# Designing a nanobody against an ASCH domain-containing protein

The target is an ASCH domain-containing protein from Actinomycetes.

Target sequence, possibly a single domain of the protein: MTDVRALTIRQPWAALIAHGTKRVENRTWGTAWRDTLLIHAAKQADPYPASVTLVDGADVRSSIIAVATLADIHVCNGKCSPWAEAGCHHWVLSDVRPLAEPVLCKGAQGLWRPHLTQDARRDLHIDFPEGDQSDD

Starting nanobody, numbered sequentially along the chain: QVQLVETGGGLVQPGGSLRLSCTASGFSLSLFLMTWYRQAPGKQRELVAVININGSRTNYTDSVRGRFTISRDNTKNMVYLQMNSLKPEDTAVYYCNVLLTKSWGQGTQVTVSS

Modelled complex:
């Protein structure tokens, strides 16, 4: 059974991962864990300009919205991606697959373990040992 | 390394026009929503315009709407700001940026003075 964890991310950043090209998430901490990471849209959104209404899916809250792979974490001067901030741990995401339907659930702080039903795990394609959802 | 470089600023009389250019290196602009910001002396940086990935949707701050036009050429990895009917209050350093990021270039100075 795949060791699946989730990361709760405020909008619009979660939608930029799921439906845009954001592949670096900035955090003050890292981990050695590398596996399937669920992208969870937080209950609260960050304040942002009205122009951000151009971002598809940014209104979704309290839901898993994408499946990704946590491929790498490193620290650099912030020039590895337009999304990277200097002095942060840069969580590098690959193989991002947005869900056709968001899965409503509460989030948690840090890197957390979602309580998923067997139906949810099947619908998310989590229990395939050779994940080929990495077509991106 | 990712970089954004703004060009095309200068001194112009009120009512004049300028065209600013933004060139990206180290990444493809075609994947990002792009913005122009400006910062006048002693003021905070403010959003001027935003454009979506394929250029089909744009938005502007009220003080420039109808006078400024943001556009992009993804084949050249460039974003533009056409500034018409310039006013002294448009005097500022202008920056292009990827929407919602903190990666800033040096900017280009626009001065509107008689």
């Amino acid at each position: 059974m795949t060791d699946v964890r989730a990361l709760t991310i405020r909008q619009p950043w979660a939608a930029l991962i799921a439906h845009g090209t954001k592949r670096v998430e900035n955090r003050t901490w890292g981990t050695a864990w590398r596996d399937t990471l669920l992208i969870h849209a937080a209950k609260q959104a960050d304040p942002y300009p009205a122009s951000v209404t151009l971002v598809d899916g940014a209104d979704v809250r309290s839901s898993i919205i994408a499946v990704a792979t946590l491929a790498d974490i490193h620290v650099c001067n912030g020039k590895c991606s337009p999304w990277a901030e200097a002095g942060c741990h840069h969580w590098v995401l690959s193989d991002v697959r947005p869900l056709a339907e968001p899965v409503l659930c509460k989030g948690a702080q840090g890197l957390w373990r979602p309580h998923l039903t067997q139906d949810a795990r099947r619908d998310l394609h989590i229990d395939f040992p050779e994940g080929d959802q990495s077509d991106d | 390394q990712v970089q954004l470089v703004e060009t095309g600023g200068g001194l112009v009389q009120p009512g004049g026009s300028l065209r600013l250019s933004c060139t990206a290196s180290g990444f493809s602009l075609s994947l990002f929503l792009m913005t122009w910001y400006r910062q006048a002396p002693g003021k905070q940086r403010e959003l001027v315009a935003v454009i979506n990935i394929n250029g089909s949707r744009t938005n502007y701050t009220d003080s420039v709407r109808g006078r400024f036009t943001i556009s992009r050429d993804n084949t050249k990895n460039m974003v533009y700001l056409q500034m018409n009917s310039l006013k002294p209050e448009d005097t500022a350093v202008y920056y292009c940026n990827v929407l919602l990021t903190k990666s800033w270039g040096q900017g280009t100075q626009v001065t509107v003075s008689s």

Every structure here is a prediction, and every statement about binding is inferred from those structures rather than measured.

## CDR3 and CDR1

Design 1 makes two substitutions in the nanobody's CDR3, L99F and L100G, and predicted binding is stronger. The starting sequence has no reliable docked position, whereas F99 now rests against target P12, W13, L16 and S51, and G100 grazes target W13 and W83. An aromatic ring suits this largely nonpolar patch, and glycine may give the loop room to settle, but their contributions cannot be separated. This design becomes the reference, the best so far, on which further substitutions are made.

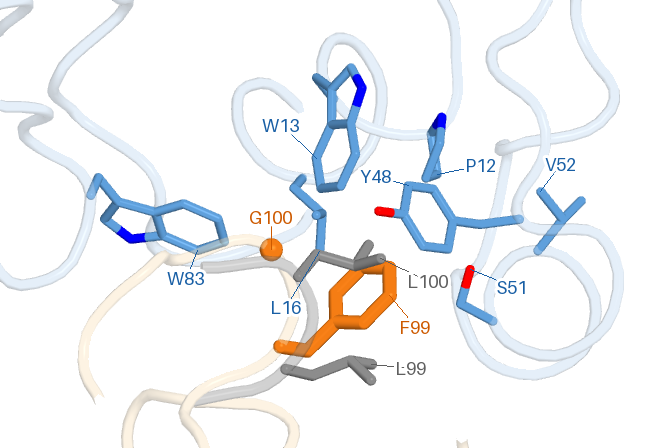
L99F and L100G near target P12, W13, L16 and W83, with old side chains in gray, new ones in orange and target residues in blue. These views use one predicted model apiece and draw its polar contacts as dashes; a bond that most other predictions lack is treated as absent in the text.

Design 2 combines L31D in CDR1 with F99L, and the predicted effect is negative. In the reference, L31 lies against target T21 and hydrogen-bonds to it through the backbone, while F99 covers the patch around target W13. The variant cannot be placed with confidence. Both substitutions remove nonpolar surface, so either could be responsible, and the reference stands.

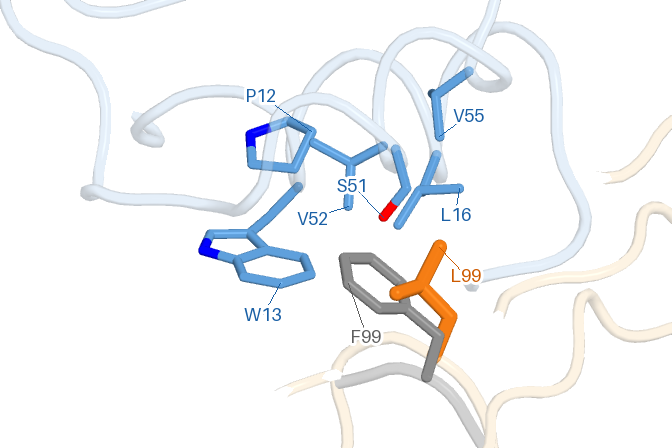
F99L beside target P12, W13, L16 and S51.

With V98I alone, design 3 comes out ahead in the prediction. V98 sits against target P82, yet the larger I98 only brushes it, and nanobody N59 loses a hydrogen bond to target T53. These contacts do not explain the gain. I98 is carried forward.

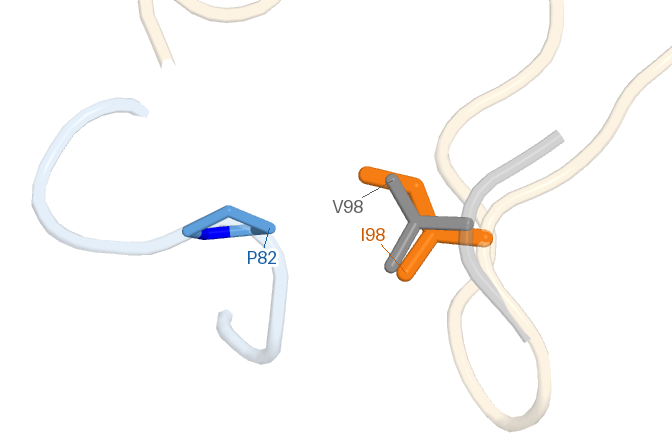
V98I next to target P82.

Design 4 applies L31D and F99L to this updated reference and is expected to reduce affinity. D31 retains both the packing and the backbone hydrogen bond at target T21. L99, however, only skims target W13, V55 and W83, giving up the closer fit of phenylalanine. Nanobody N59 gains a hydrogen bond to target T53 and contact with target L54, evidently too little to compensate. Looser packing at 99 is a plausible cause, although the new charge at 31 may also matter. Neither substitution is kept.

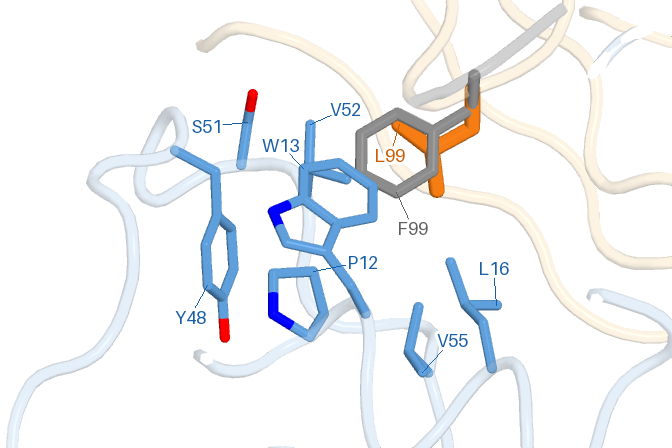
F99L among target P12, W13, L16, S51 and V55.

Design 5 introduces F32V, and predicted binding is weaker. The F32 ring lies on target P82 and W83, while valine makes only a glancing contact with W83. The short, branched side chain probably cannot span the gap, so the reference keeps F32.

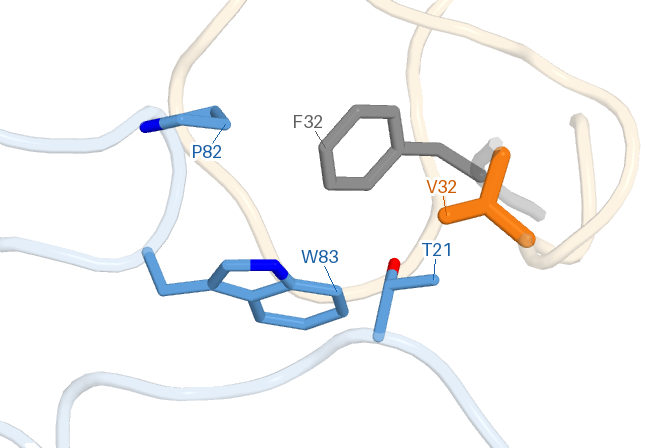
F32V with target T21, P82 and W83.

## CDR2 and the end of CDR3

Design 6 brings together T58M, F99L and T101W, a combination expected to enhance affinity. M58, like the threonine before it, hardly reaches target L54. L99 gives up target P12 but holds on to W13, L16 and S51. W101 meets target P82 and W83 as threonine does, though its broad ring offers more surface to the proline and tryptophan.

Contacts also shift elsewhere. Nanobody K102 gains a backbone-to-backbone hydrogen bond with target P82, and nanobody F32 and L47 meet target T21 and Y48, respectively. The nanobody's N-terminus leaves target K79 and P82, and its L31 loses the hydrogen bond to target T21. No single substitution can take the credit, but leucine at 99 is evidently workable in this setting. All three enter the reference.

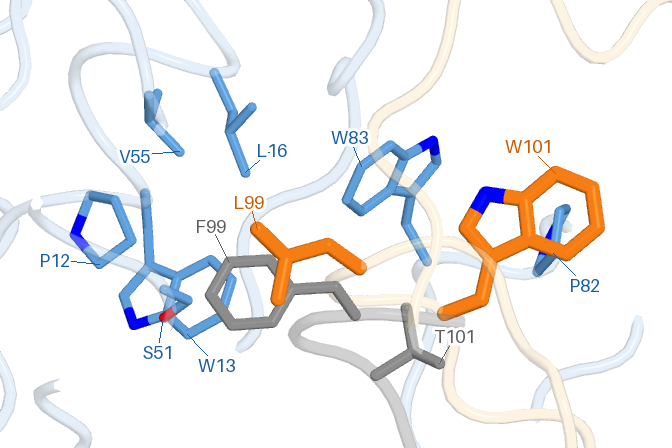
F99L and T101W with target W13, L16, P82 and W83.

For design 7, G100H with K102R, the predicted effect is strongly negative. In the reference, G100 sits lightly against target W13 and W83, and K102 supplements its backbone hydrogen bond by lying along target A84 and E85. The variant has no dependable binding position. Arginine preserves the charge, so histidine crowding the two tryptophans is a reasonable suspicion, but the change in shape at 102 could also contribute. Both are discarded.

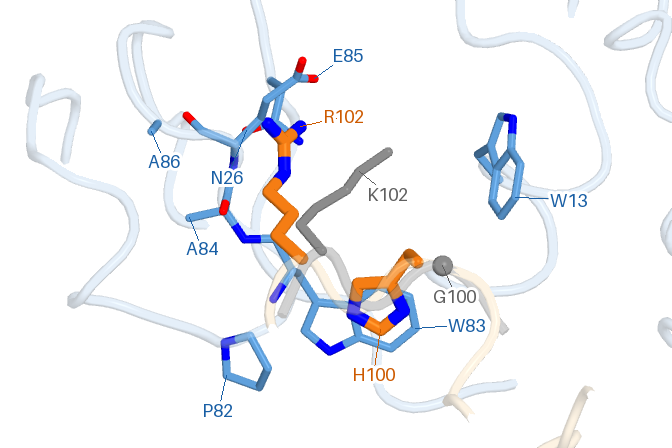
G100H and K102R, with the variant overlaid on the earlier design's pose, near target W13, P82, W83, A84 and E85.

Design 8 pairs V50Y with K102S and falls far behind in the prediction. V50 in CDR2 fits against target S51 and L54 in the reference, but the variant yields no trustworthy complex. Tyrosine may be too bulky there, and serine lacks the long chain that lysine lays along target A84 and E85. The reference is unchanged.

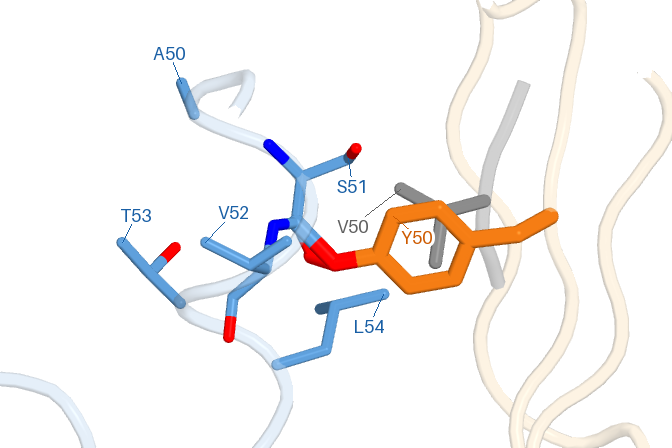
V50Y beside target A50, S51, V52, T53 and L54.

Design 9 carries L33F, R57L and K102V, and predicted binding is much weaker. The reference has L33 against target L54 and V55, and R57 both touching target L54 and forming a salt bridge with target D56. Leucine cannot make that ion pair, phenylalanine adds bulk at 33, and valine shortens the side chain at 102. With no convincing docked structure, the loss cannot be apportioned, and none of these is retained.

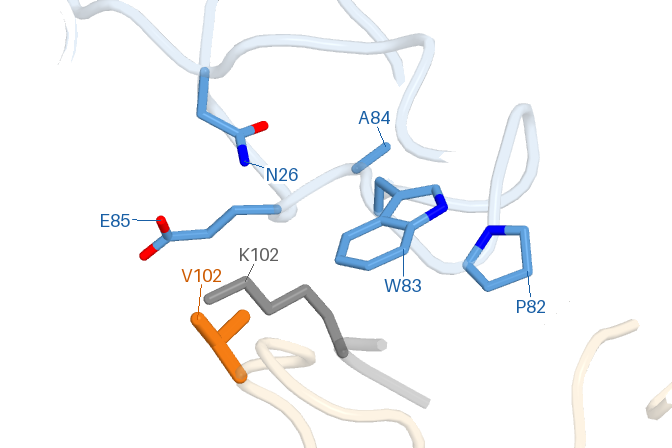
K102V near target N26, P82, W83, A84 and E85.

Design 10 makes the single substitution S103V, which is expected to reduce affinity sharply. S103 has only marginal contact with target P82, yet with valine the nanobody no longer docks reliably. So faint a contact does not account for the result. A branched side chain might disturb the backbone beside K102, and serine stays.

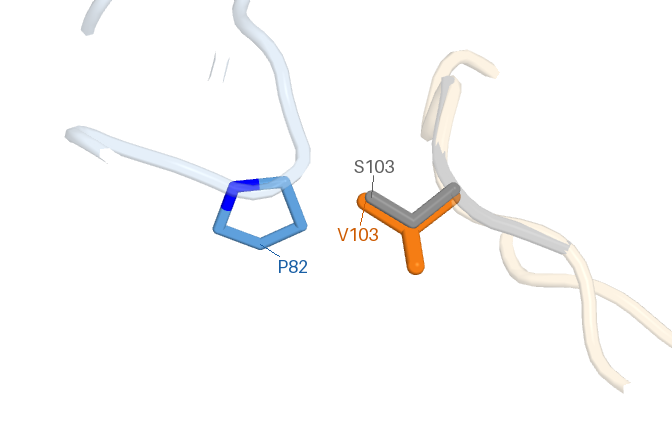
S103V, with the variant overlaid on the earlier design's pose, beside target P82.

## CDR3 positions 98 and 99

In design 11, I98V restores the starting residue, and the predicted effect is strongly positive. Neither side chain touches the target consistently, so direct contacts offer no explanation. Design 3 favors the opposite exchange, which suggests that the preference at 98 depends on the surrounding sequence, perhaps through the shape of CDR3. The reference now carries V98.

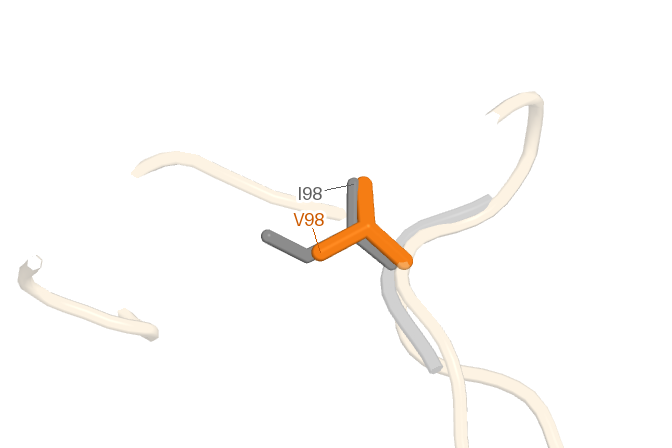
I98V, with no target residue close enough to be drawn.

Design 12, L99I, comes out behind in the prediction. Both isomers contact target W13 and S51, but nanobody N59 loses its contact with target A50. Isoleucine branches closer to the backbone and may shift the nanobody a little despite its equal size. L99 remains.

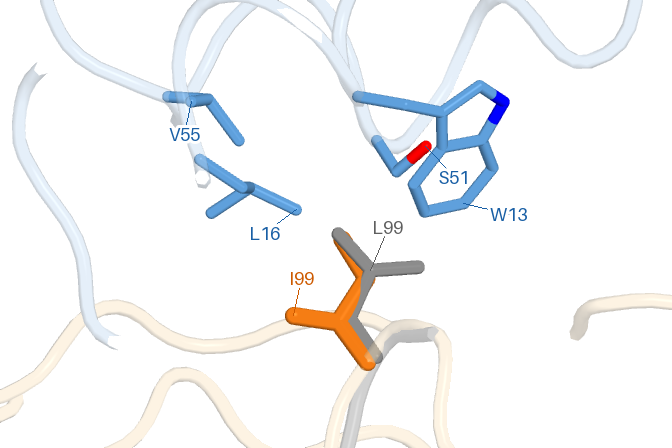
L99I with target W13, L16, S51 and V55.

## CDR1, CDR2 and the aromatic position in CDR3

Design 13 substitutes F32Q and L33T, and predicted binding is stronger. F32, which in this reference rests on target T21, gives way to a glutamine that hydrogen-bonds to it. An amide is a natural partner for a threonine. T33 retains only a light touch on target V55, where leucine covers both L54 and V55.

Elsewhere, nanobody L31, V98 and L99 gain packing against target T21, W83 and L16, respectively, while nanobody R57 loses a hydrogen bond to the backbone of target T53. The gain may come from the new polar contact, from closer seating allowed by the smaller residue at 33, or from both. The pair is adopted into the reference.

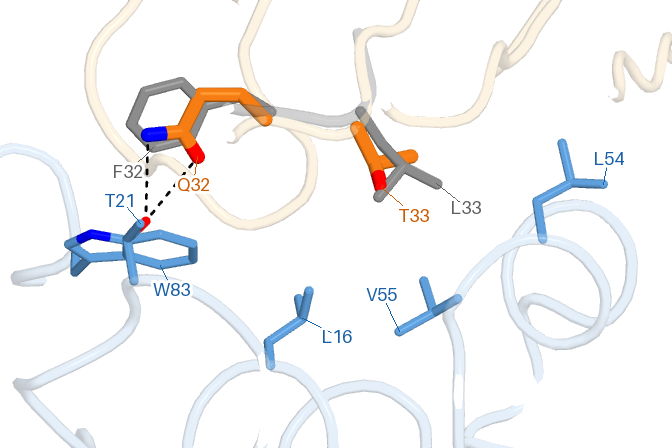
F32Q and L33T near target L16, T21, L54, V55 and W83.

Design 14, with Q32I and R57F, is expected to reduce affinity greatly. Isoleucine cannot reproduce the glutamine's hydrogen bond to target T21 and finds no lasting contact, and neighboring L31 also loses its hold on T21. F57 lies against target L54 just as arginine does. The contacts therefore point toward CDR1, although removing the charge at 57 may add to the loss. The reference keeps Q32 and R57.

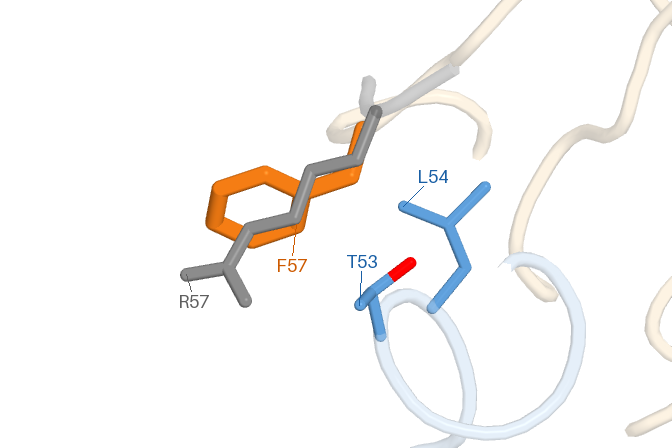
R57F beside target T53 and L54.

Q32Y and W101S together, in design 15, have a large negative predicted effect. They replace the amide that bonds to target T21 and the ring that covers target P82 and W83, and the resulting complex is too uncertain to interpret. Altering two attachment points at once probably leaves too little to hold the nanobody in place. Neither is carried forward.

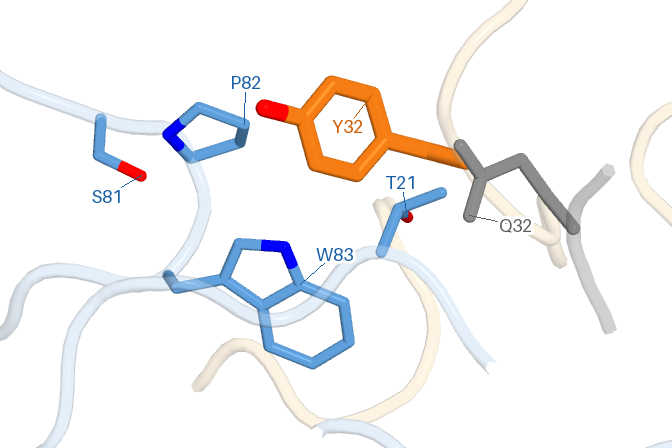
Q32Y with target T21, S81, P82 and W83.

Design 16 places I51D in CDR2, and predicted binding is far weaker. I51 merely brushes target L54, and aspartate makes no stable contact. Nanobody N52 gains a hydrogen bond to the backbone of target L54, but nanobody L31 comes away from target T21. Isoleucine at this position commonly faces into the nanobody's core, so a charge may unsettle the loops it supports. I51 is retained.

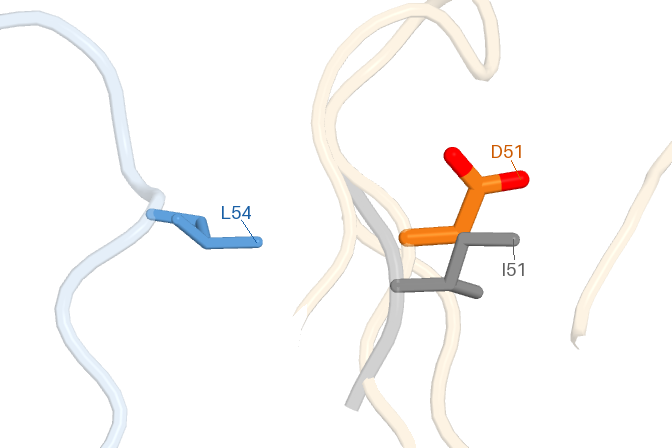
I51D near target L54.

Design 17 combines M58I with W101Y and comes out behind in the prediction. Position 58 still only grazes target L54, and tyrosine still lies on target P82 and W83, but nanobody V98 loses contact with W83. The smaller ring may support this cluster less well, though M58I cannot be excluded as a cause. The reference holds.

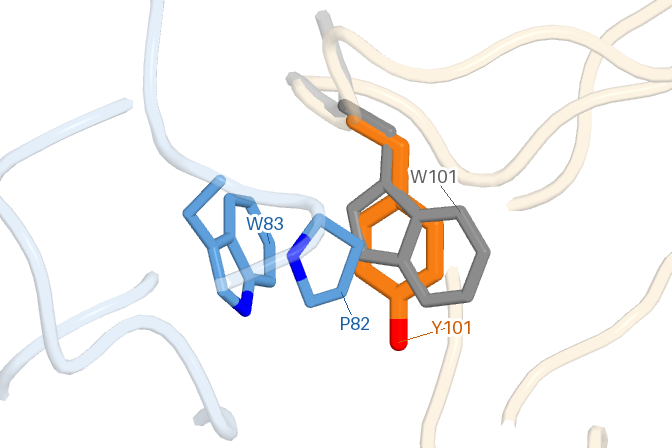
W101Y against target P82 and W83.

Design 18 introduces Q32Y, G100F and W101T, and the predicted effect is strongly negative. No credible binding arrangement emerges. The variant replaces the hydrogen-bonding glutamine at target T21, puts a large ring where glycine approaches target W13 and W83, and removes the tryptophan from target P82 and W83. Any of these could contribute, and all are dropped.

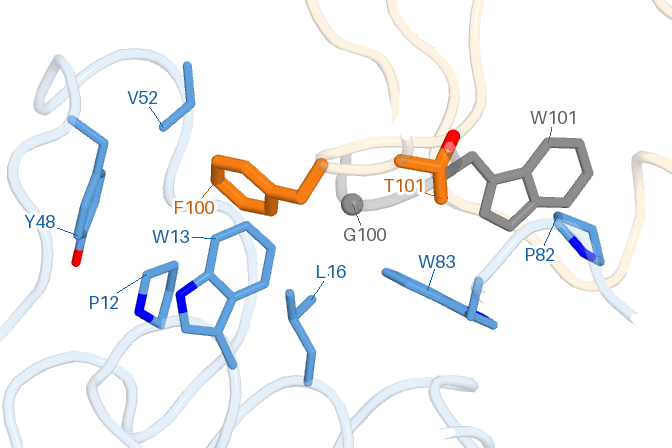
G100F and W101T among target P12, W13, L16, P82 and W83.

## The interface as a whole

Design 13 is the best overall, with a confidently modelled interface and much stronger predicted binding than the start. It differs from the starting nanobody by F32Q, L33T, T58M, L100G and T101W.

Final nanobody: QVQLVETGGGLVQPGGSLRLSCTASGFSLSLQTMTWYRQAPGKQRELVAVININGSRMNYTDSVRGRFTISRDNTKNMVYLQMNSLKPEDTAVYYCNVLGWKSWGQGTQVTVSS

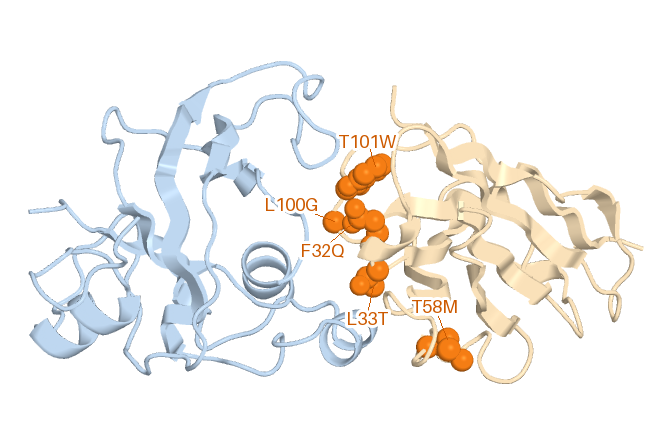
The whole final complex, with the target in pale blue, the nanobody in pale orange and side chains that differ from the start as orange spheres.

The predictions favor a CDR3 that presents nonpolar side chains to the target's two tryptophans. Leucine at 99 meets target W13 and L16; phenylalanine also fits there in earlier designs, while isoleucine does less well than leucine. Tryptophan at 101 covers target P82 and W83, with V98 also against W83 and glycine at 100. K102 bonds backbone to backbone with target P82 and extends along target A84 and E85.

In CDR1, the favored arrangement at target T21 combines packing from L31 with a hydrogen bond from Q32, next to a small threonine at 33. In CDR2, V50, N52, R57 and N59 gather around target L54, so polar residues can also supply packing surface.

The predictions argue most directly against valine at 103, aspartate at 51, isoleucine at 99 and valine in place of phenylalanine at 32. Bulky residues at 50 or 100, smaller residues in place of W101, and replacements for Q32, R57 or K102 also accompany weaker predicted binding, though only in combination with other substitutions. Preferences can reverse as neighbors change, as they do at 98, so each is best trusted in the sequence where it appears.